# Designing a nanobody against an HPt domain-containing protein

The target is an HPt domain-containing protein from Halieaceae.

Target sequence, possibly a single domain of the protein: MILGKFRAEIAGDIAALGELAASGDPEPIRALAHRLKGTCSNAQAMPISNVAKLLQTAMAAGDMSQAPGLINALQLERESLEQYLADKGL

Starting nanobody, numbered sequentially along the chain: QVQLQESGGGLVQPGGSLRLSCAASGSIADISNMGWYRQVPGKERELVATISSNGRTLFADSARGRFTISRGNAKNTVYLQMNNLKPEDTAVYYCWSVIIGEPFDTTWGQGTQVTVSS

Backbone model:
Amino acid sequence: MILGKFRAEIAGDIAALGELAASGDPEPIRALAHRLKGTCSNAQAMPISNVAKLLQTAMAAGDMSQAPGLINALQLERESLEQYLADKGL
Amino acid sequence: QVQLQESGGGLVQPGGSLRLSCAASGSIADISNMGWYRQVPGKERELVATISSNGRTLFADSARGRFTISRGNAKNTVYLQMNNLKPEDTAVYYCWSVIIGEPFDTTWGQGTQVTVSS
């Protein structure tokens, strides 16, 4: 099921962002956030896509300080998506 | 739009406690995460703690075990209880939030000074 692969991809991407945040380099985070933004936008998962855009923007400005908070916000929005899907029996 | 206002900073002796408050106003229903950052002059701003709308918390290692974070009943206020304060905790503390409504944005308060000194 493509939905199952999408959900696993989002979870993996957010975990990878958490690991990258330890490096202190904003560019890999910006690039992954850009990809996550696009993937979620195409799937109409707009809250995740919008937080990913905020993360991409902060990293493009070199503002590493916001990475942990924004990555935590991504995890919250992923959890909200999971709850929505569970409520629909998916 | 959301505006954040901090309060509760001040001068305290080592080992003391302070409770910071951050009140949000405006489109507060759209706030998904709130939290606290701090900045020592000449250093990068760093995360202290965040709390999500569903109660999920995140703490920096320097804060874990000494600080707690909570949201008020109306969910438009966040509190940072700081115990066993050390001179290293001296910084300007900023409230921070993620807004998931229209527009999606992050926003910062004006900052409140915490000084831990004998």
């Amino acid at each position: 099921m493509i939905l199952g692969k999408f959900r696993a991809e989002i979870a993996g991407d957010i975990a990878a962002l958490g690991e990258l945040a330890a490096s202190g380099d904003p560019e890999p985070i910006r690039a992954l956030a850009h990809r996550l933004k696009g993937t979620c936008s195409n799937a109409q998962a707009m809250p995740i896509s919008n937080v990913a855009k905020l993360l991409q923007t902060a990293m493009a400005a070199g503002d590493m300080s916001q990475a942990p908070g924004l990555i935590n916000a991504l995890q919250l929005e992923r959890e909200s998506l999971e709850q929505y899907l569970a409520d629909k029996g998916l | 739009q959301v505006q954040l206002q901090e309060s509760g900073g001040g001068l305290v002796q080592p080992g003391g406690s302070l409770r910071l408050s951050c009140a949000a106003s405006g489109s507060i229903a759209d706030i998904s995460n709130m939290g606290w950052y701090r900045q020592v002059p000449g250093k990068e701003r760093e995360l202290v703690a965040t709390i999500s709308s569903n109660g999920r918390t995140l703490f920096a290692d320097s804060a874990r075990g000494r600080f707690t974070i909570s949201r008020g009943n109306a969910k438009n206020t966040v509190y940072l209880q700081m115990n066993n304060l050390k001179p290293e905790d001296t910084a300007v503390y900023y409230c921070w939030s993620v807004i998931i409504g229209e527009p999606f944005d992050t926003t910062w308060g004006q900052g409140t000074q915490v000084t831990v000194s004998s």

Nothing here is measured at the bench; the structures and the effects on binding are all computed predictions.

## 1. V98Y

Binder V98, in CDR3, rests against target A73. The V98Y mutant is predicted to associate far less readily than the reference, which for now is the starting design. It has no reliable placement on the target, so there are no new contacts to read. Tyrosine may simply be too large for the space valine fills.

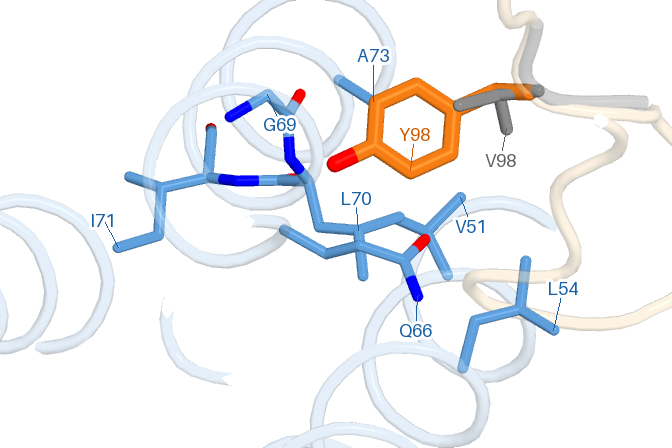
V98Y laid onto the earlier pose, with the old side chain gray, the new one orange and target residues, including G69, L70 and A73, blue. In every panel, a dashed line is a polar contact in that particular model; a bond that most other predictions lack is treated as absent in the text.

## 2. N33W

Binder N33, in CDR1, also sits against target A73. Under N33W, the predicted affinity moves sharply downward. The mutant cannot be positioned with confidence, and a plausible reading is that an indole holds the loop too far off the target helix.

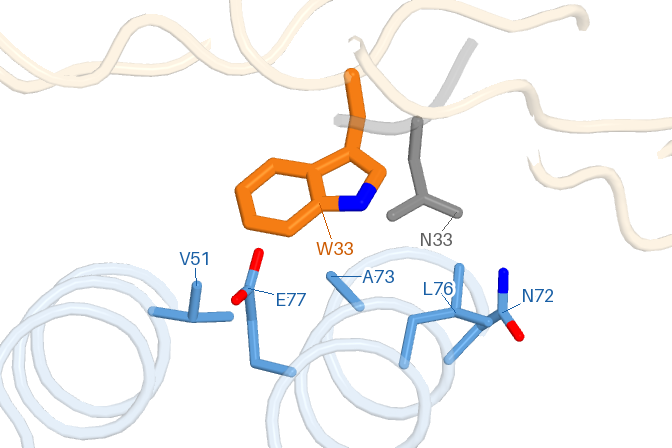
N33W with target N72, A73, L76 and E77.

## 3. S52D

Binder S52, in CDR2, touches target L76. Under S52D, modelled binding is worse. The aspartate still meets L76, but binder N33 leaves target A73, binder N54 leaves L76, and binder R45 loses its salt bridge to target D63. A carboxylate is costly to desolvate beside a leucine, and accommodating it may shift the surrounding interface.

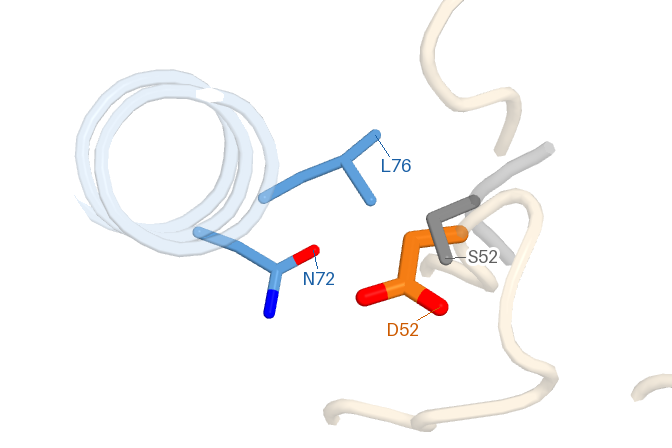
S52D with target N72 and L76.

## 4. D105W

Binder D105, in CDR3, only grazes target L54. Once D105W is made, the predicted interaction is badly undermined. No dependable complex emerges to show why. A nearby leucine might seem a good partner for tryptophan, but there may be no room for the ring without rearranging the loop.

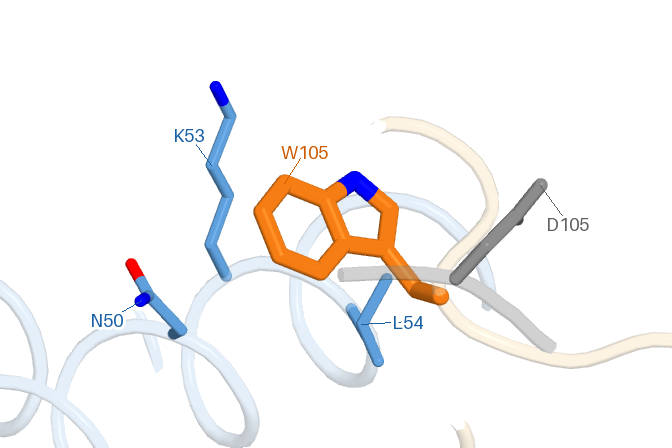
D105W laid onto the earlier pose, with target N50, K53 and L54.

## 5. W96E

Binder W96, in CDR3, hydrogen-bonds to target Q66 and lies over G69 and L70. W96E makes the nanobody bind worse in the prediction. It docks differently, with the glutamate hydrogen-bonding to target N72 and touching L76. A glycine leaves a flat patch on a helix that a broad ring can cover, so losing the indole probably removes an anchor for the original orientation.

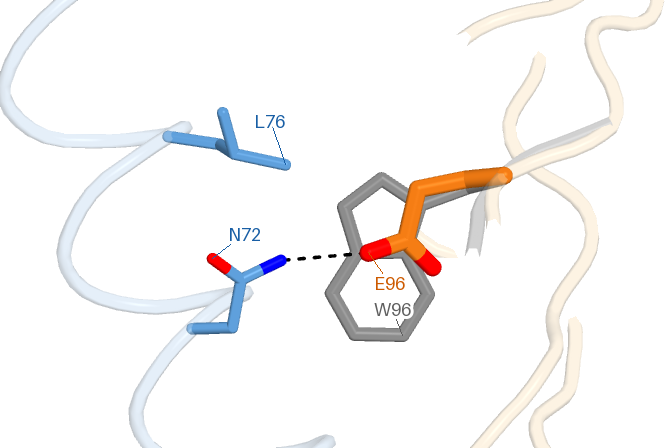
W96E with target N72 and L76, the old binder laid onto the new pose.

## 6. D105I and T106I

Binder D105 brushes target L54, while its neighbour T106 hydrogen-bonds to target Q66. Together, D105I and T106I appear highly detrimental to predicted binding. No trustworthy binding geometry is found. Isoleucine lacks threonine's hydroxyl, so loss of the bond to Q66 is one possibility, but the effects of the two changes cannot be separated.

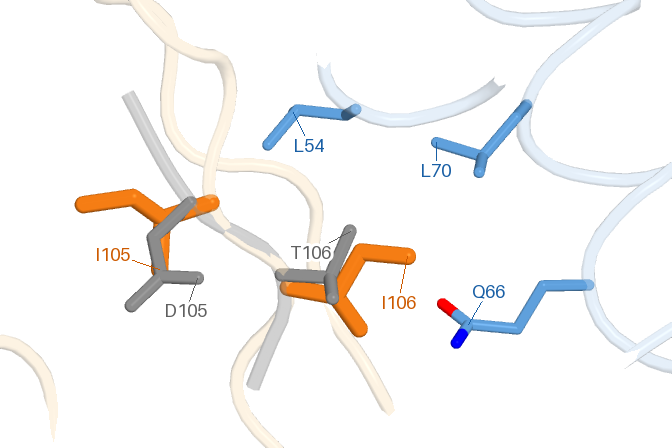
D105I and T106I laid onto the earlier pose, with target L54, Q66 and L70.

## 7. S32H and R56Q

Binder S32, in CDR1, just reaches target L76 and E77. Binder R56, in CDR2, lies against target Q75 and forms a salt bridge with E79. The mutant carrying S32H and R56Q is predicted to associate far less readily than the reference. Its placement is too uncertain to interpret. Glutamine gives up the charge needed for the salt bridge and histidine adds bulk, and either or both could be responsible.

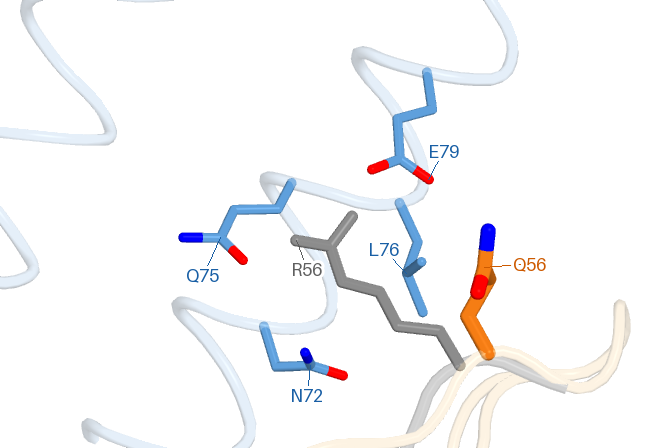
R56Q with target N72, Q75, L76 and E79.

## 8. L58I

Binder L58, in CDR2, contacts target P68 and N72. Under L58I, the computed affinity moves strongly upward, and this mutant becomes the reference.

The isoleucine keeps target N72 and exchanges P68 for Q75 and L76, farther along the helix. Binder N33 gains a hydrogen bond to target E77. In the binder's framework, Y37 gains one to the backbone of target G69, and L47 closes against the same glycine. The salt bridge from binder R45 to target D63 goes, as does the contact between binder N54 and target L76. Leucine and isoleucine are isomers, so shape is the likely cause: branching nearer the backbone seems to let the whole binding face settle better.

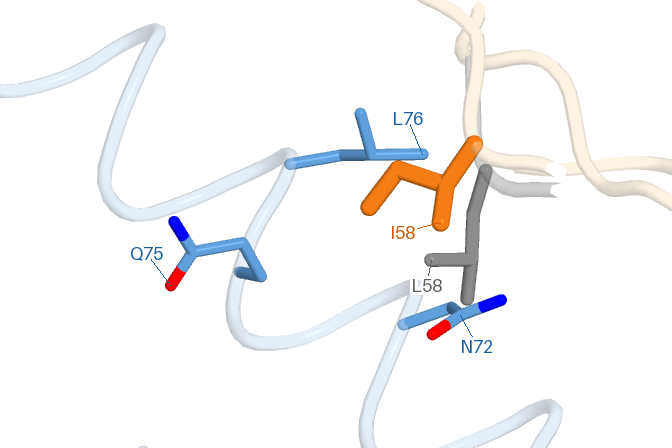
L58I with target N72, Q75 and L76, the old binder laid onto the new pose.

## 9. W96Y

In the new reference, binder W96 still bonds to target Q66 and covers G69 and L70. Under W96Y, predicted binding is worse. The nanobody adopts another orientation, in which the tyrosine only skims target N72. Since both glutamate and tyrosine alter the docking, the site probably depends on the indole's particular combination of breadth and hydrogen-bond geometry.

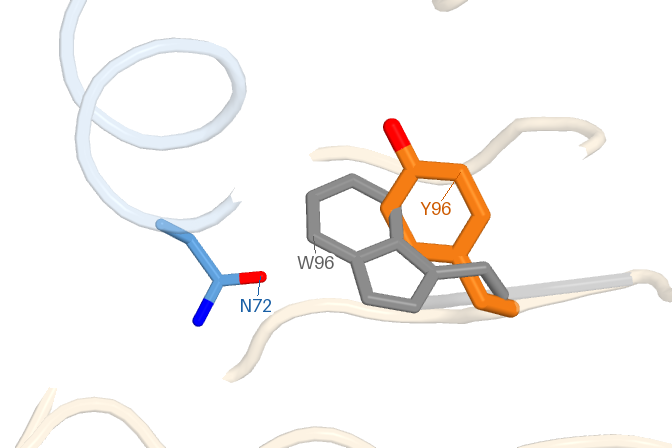
W96Y with target N72, the old binder laid onto the new pose.

## 10. N33V

Binder N33 now touches target A73 and hydrogen-bonds to E77. Once N33V is made, the modelled interaction is strengthened, and the change joins L58I in the reference.

Valine contacts both A73 and L76 on the target, while binder S32 takes over bonding to E77. Binder V98 reaches target L70 and binder I100 gains a backbone hydrogen bond with target N50, although binder N54 loses its bond to target S80. Set beside the tryptophan mutant, this suggests that position 33 suits a nonpolar side chain as long as it is compact.

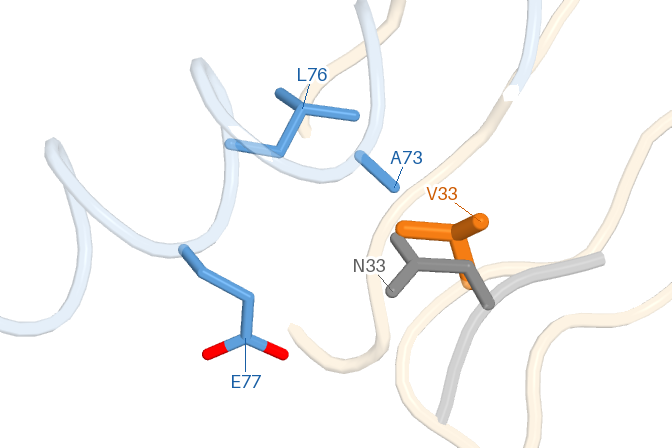
N33V with target A73, L76 and E77.

## 11. D105G

Binder D105 remains at the very edge of target L54. D105G makes no appreciable difference to predicted binding, and the reference keeps its aspartate. Glycine has the same glancing contact. The side chain apparently contributes little, though the earlier tryptophan mutant warns that a dispensable side chain is not always freely replaceable.

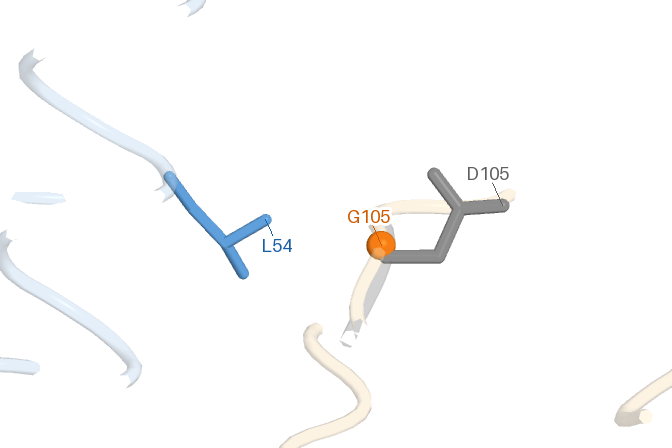
D105G with target L54.

## 12. S52I

Binder S52 still sits against target L76. S52I appears strongly detrimental to computed binding. The isoleucine contacts target L76 and E77, and new contacts join binder L47, T50 and N54 to target N72, L76 and S80, respectively. However, binder S32 loses its bond to E77, binder V33 comes off L76, and binder Y37 no longer rests against target S65. The larger side chain probably displaces CDR1. Taken with the aspartate result, this argues for keeping position 52 small.

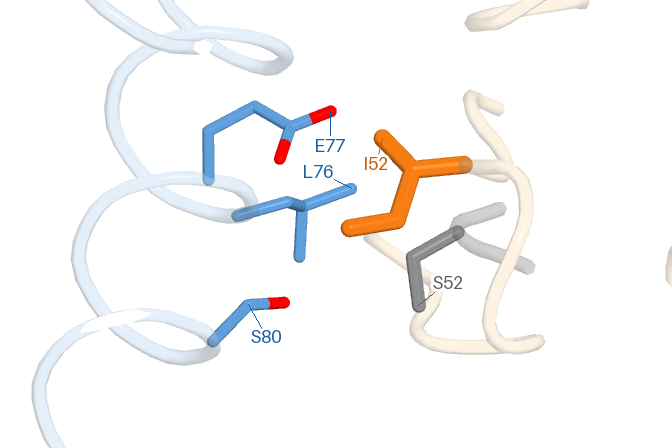
S52I with target L76, E77 and S80.

## 13. I58R

Binder I58 lies across target N72, Q75 and L76. The I58R mutant is predicted to associate less readily than the reference. Arginine keeps those partners and adds a salt bridge to target E79, so the contacts alone do not explain the loss. Perhaps a long, flexible chain fits less snugly than isoleucine, and a further charge adds little where binder R56 already pairs with E79.

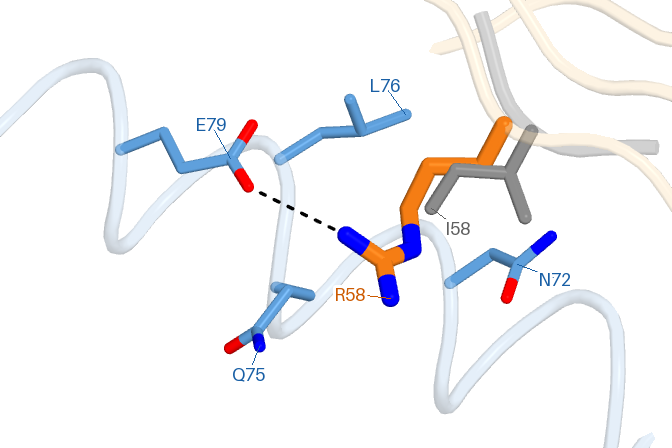
I58R with target N72, Q75, L76 and E79.

## 14. D105S and T106S

Binder D105 grazes target L54, and binder T106 bonds to target Q66. Under D105S and T106S together, the expected affinity moves steeply downward. Both contacts survive with serine, and binder F104 gains target V51. Elsewhere, binder T50 loses its hydrogen bond and packing with target N72, and binder V98 leaves target L70.

The local contacts do not account for so large a drop. Both double mutants at these positions fare badly while glycine at 105 is tolerated, which hints that T106 matters for both its hydroxyl and its branched shape, but no mutant isolates it.

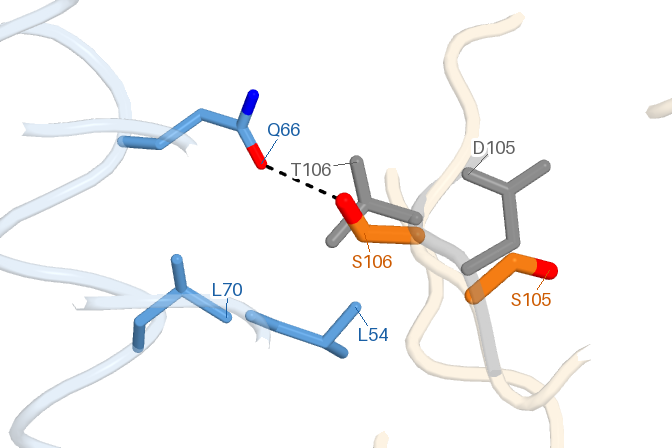
D105S and T106S with target L54, Q66 and L70.

## 15. I100L and F104L

In CDR3, binder I100 contacts target P47 and N50, with a backbone hydrogen bond to the latter. Binder F104 lies against target N50, K53 and L54. Under I100L and F104L, predicted binding is better, and both changes enter the reference.

Binder L100 keeps target P47 and N50 and adds V51, but loses the hydrogen bond. Binder L104 retains the phenylalanine's partners, while binder V98 leaves target L70. The leucines may fit this helical surface better as a pair, and neither can be credited alone.

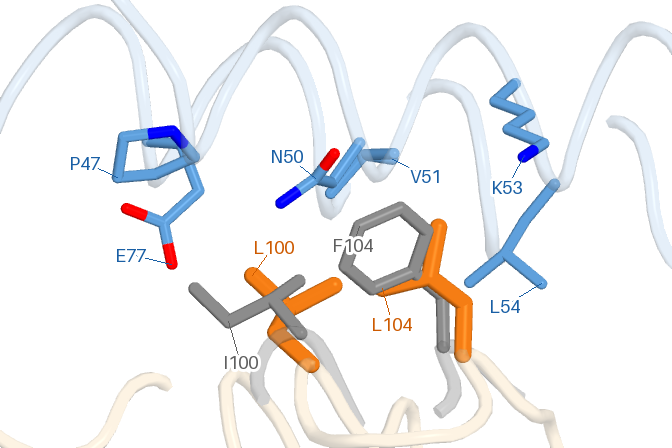
I100L and F104L with target P47, N50, V51, K53 and L54.

## 16. L104Q

Binder L104 touches target N50, K53 and L54. Once L104Q is made, the predicted interaction is preserved about as in the reference, which keeps its leucine. Glutamine holds on to N50 and L54 but lets go of K53. The position is probably exposed enough for a polar tip to stay solvated while the rest of the side chain packs.

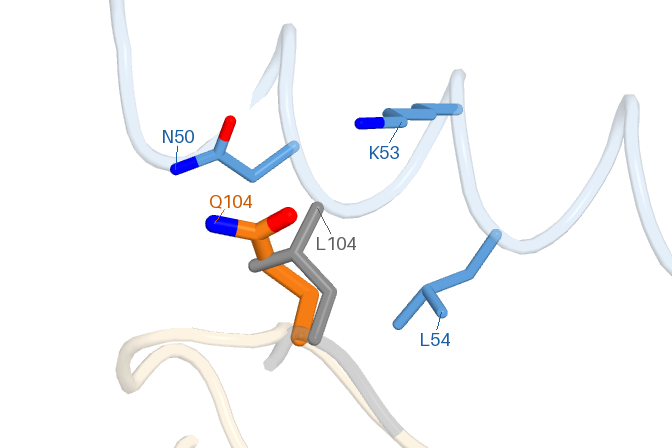
L104Q with target N50, K53 and L54.

## The resulting design

The best design is mutant 15, which carries N33V, L58I, I100L and F104L. It is predicted to bind far better than the starting nanobody, and its interface is modelled with confidence.

Its sequence is: QVQLQESGGGLVQPGGSLRLSCAASGSIADISVMGWYRQVPGKERELVATISSNGRTIFADSARGRFTISRGNAKNTVYLQMNNLKPEDTAVYYCWSVILGEPLDTTWGQGTQVTVSS

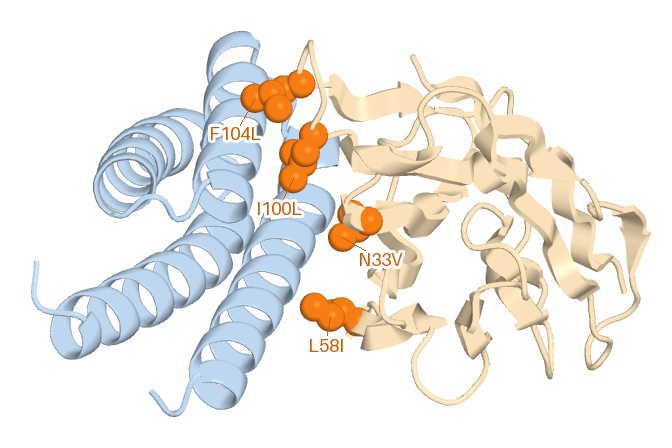
The whole final complex, with the target pale blue, the binder pale orange and the side chains that differ from the start as orange spheres.

## What this target wants from a binder

The predictions favor compact aliphatic side chains along the target helix bearing N72, A73, Q75 and L76: isoleucine at binder position 58 and valine at 33, with a small serine kept at 52. They also favor tryptophan at binder position 96, over target G69 and L70, supported by framework Y37 and L47. Against the target stretch from P47 to L54, leucines at binder positions 100 and 104 do well together, and 104 also accepts glutamine.

The favored design surrounds this packing with polar contacts: binder W96 and T106 to target Q66, binder T50 to target N72, binder S32 to target E77, and binder R56 to target E79.

On the binder, the predictions disfavor large aromatics at 33, 98 and 105, extra bulk or charge at 52, arginine at 58 and replacement of W96. They also disfavor the paired changes tried at 105 and 106 and at 32 and 56. Overall, they favor modest adjustments of side-chain shape over added size or charge.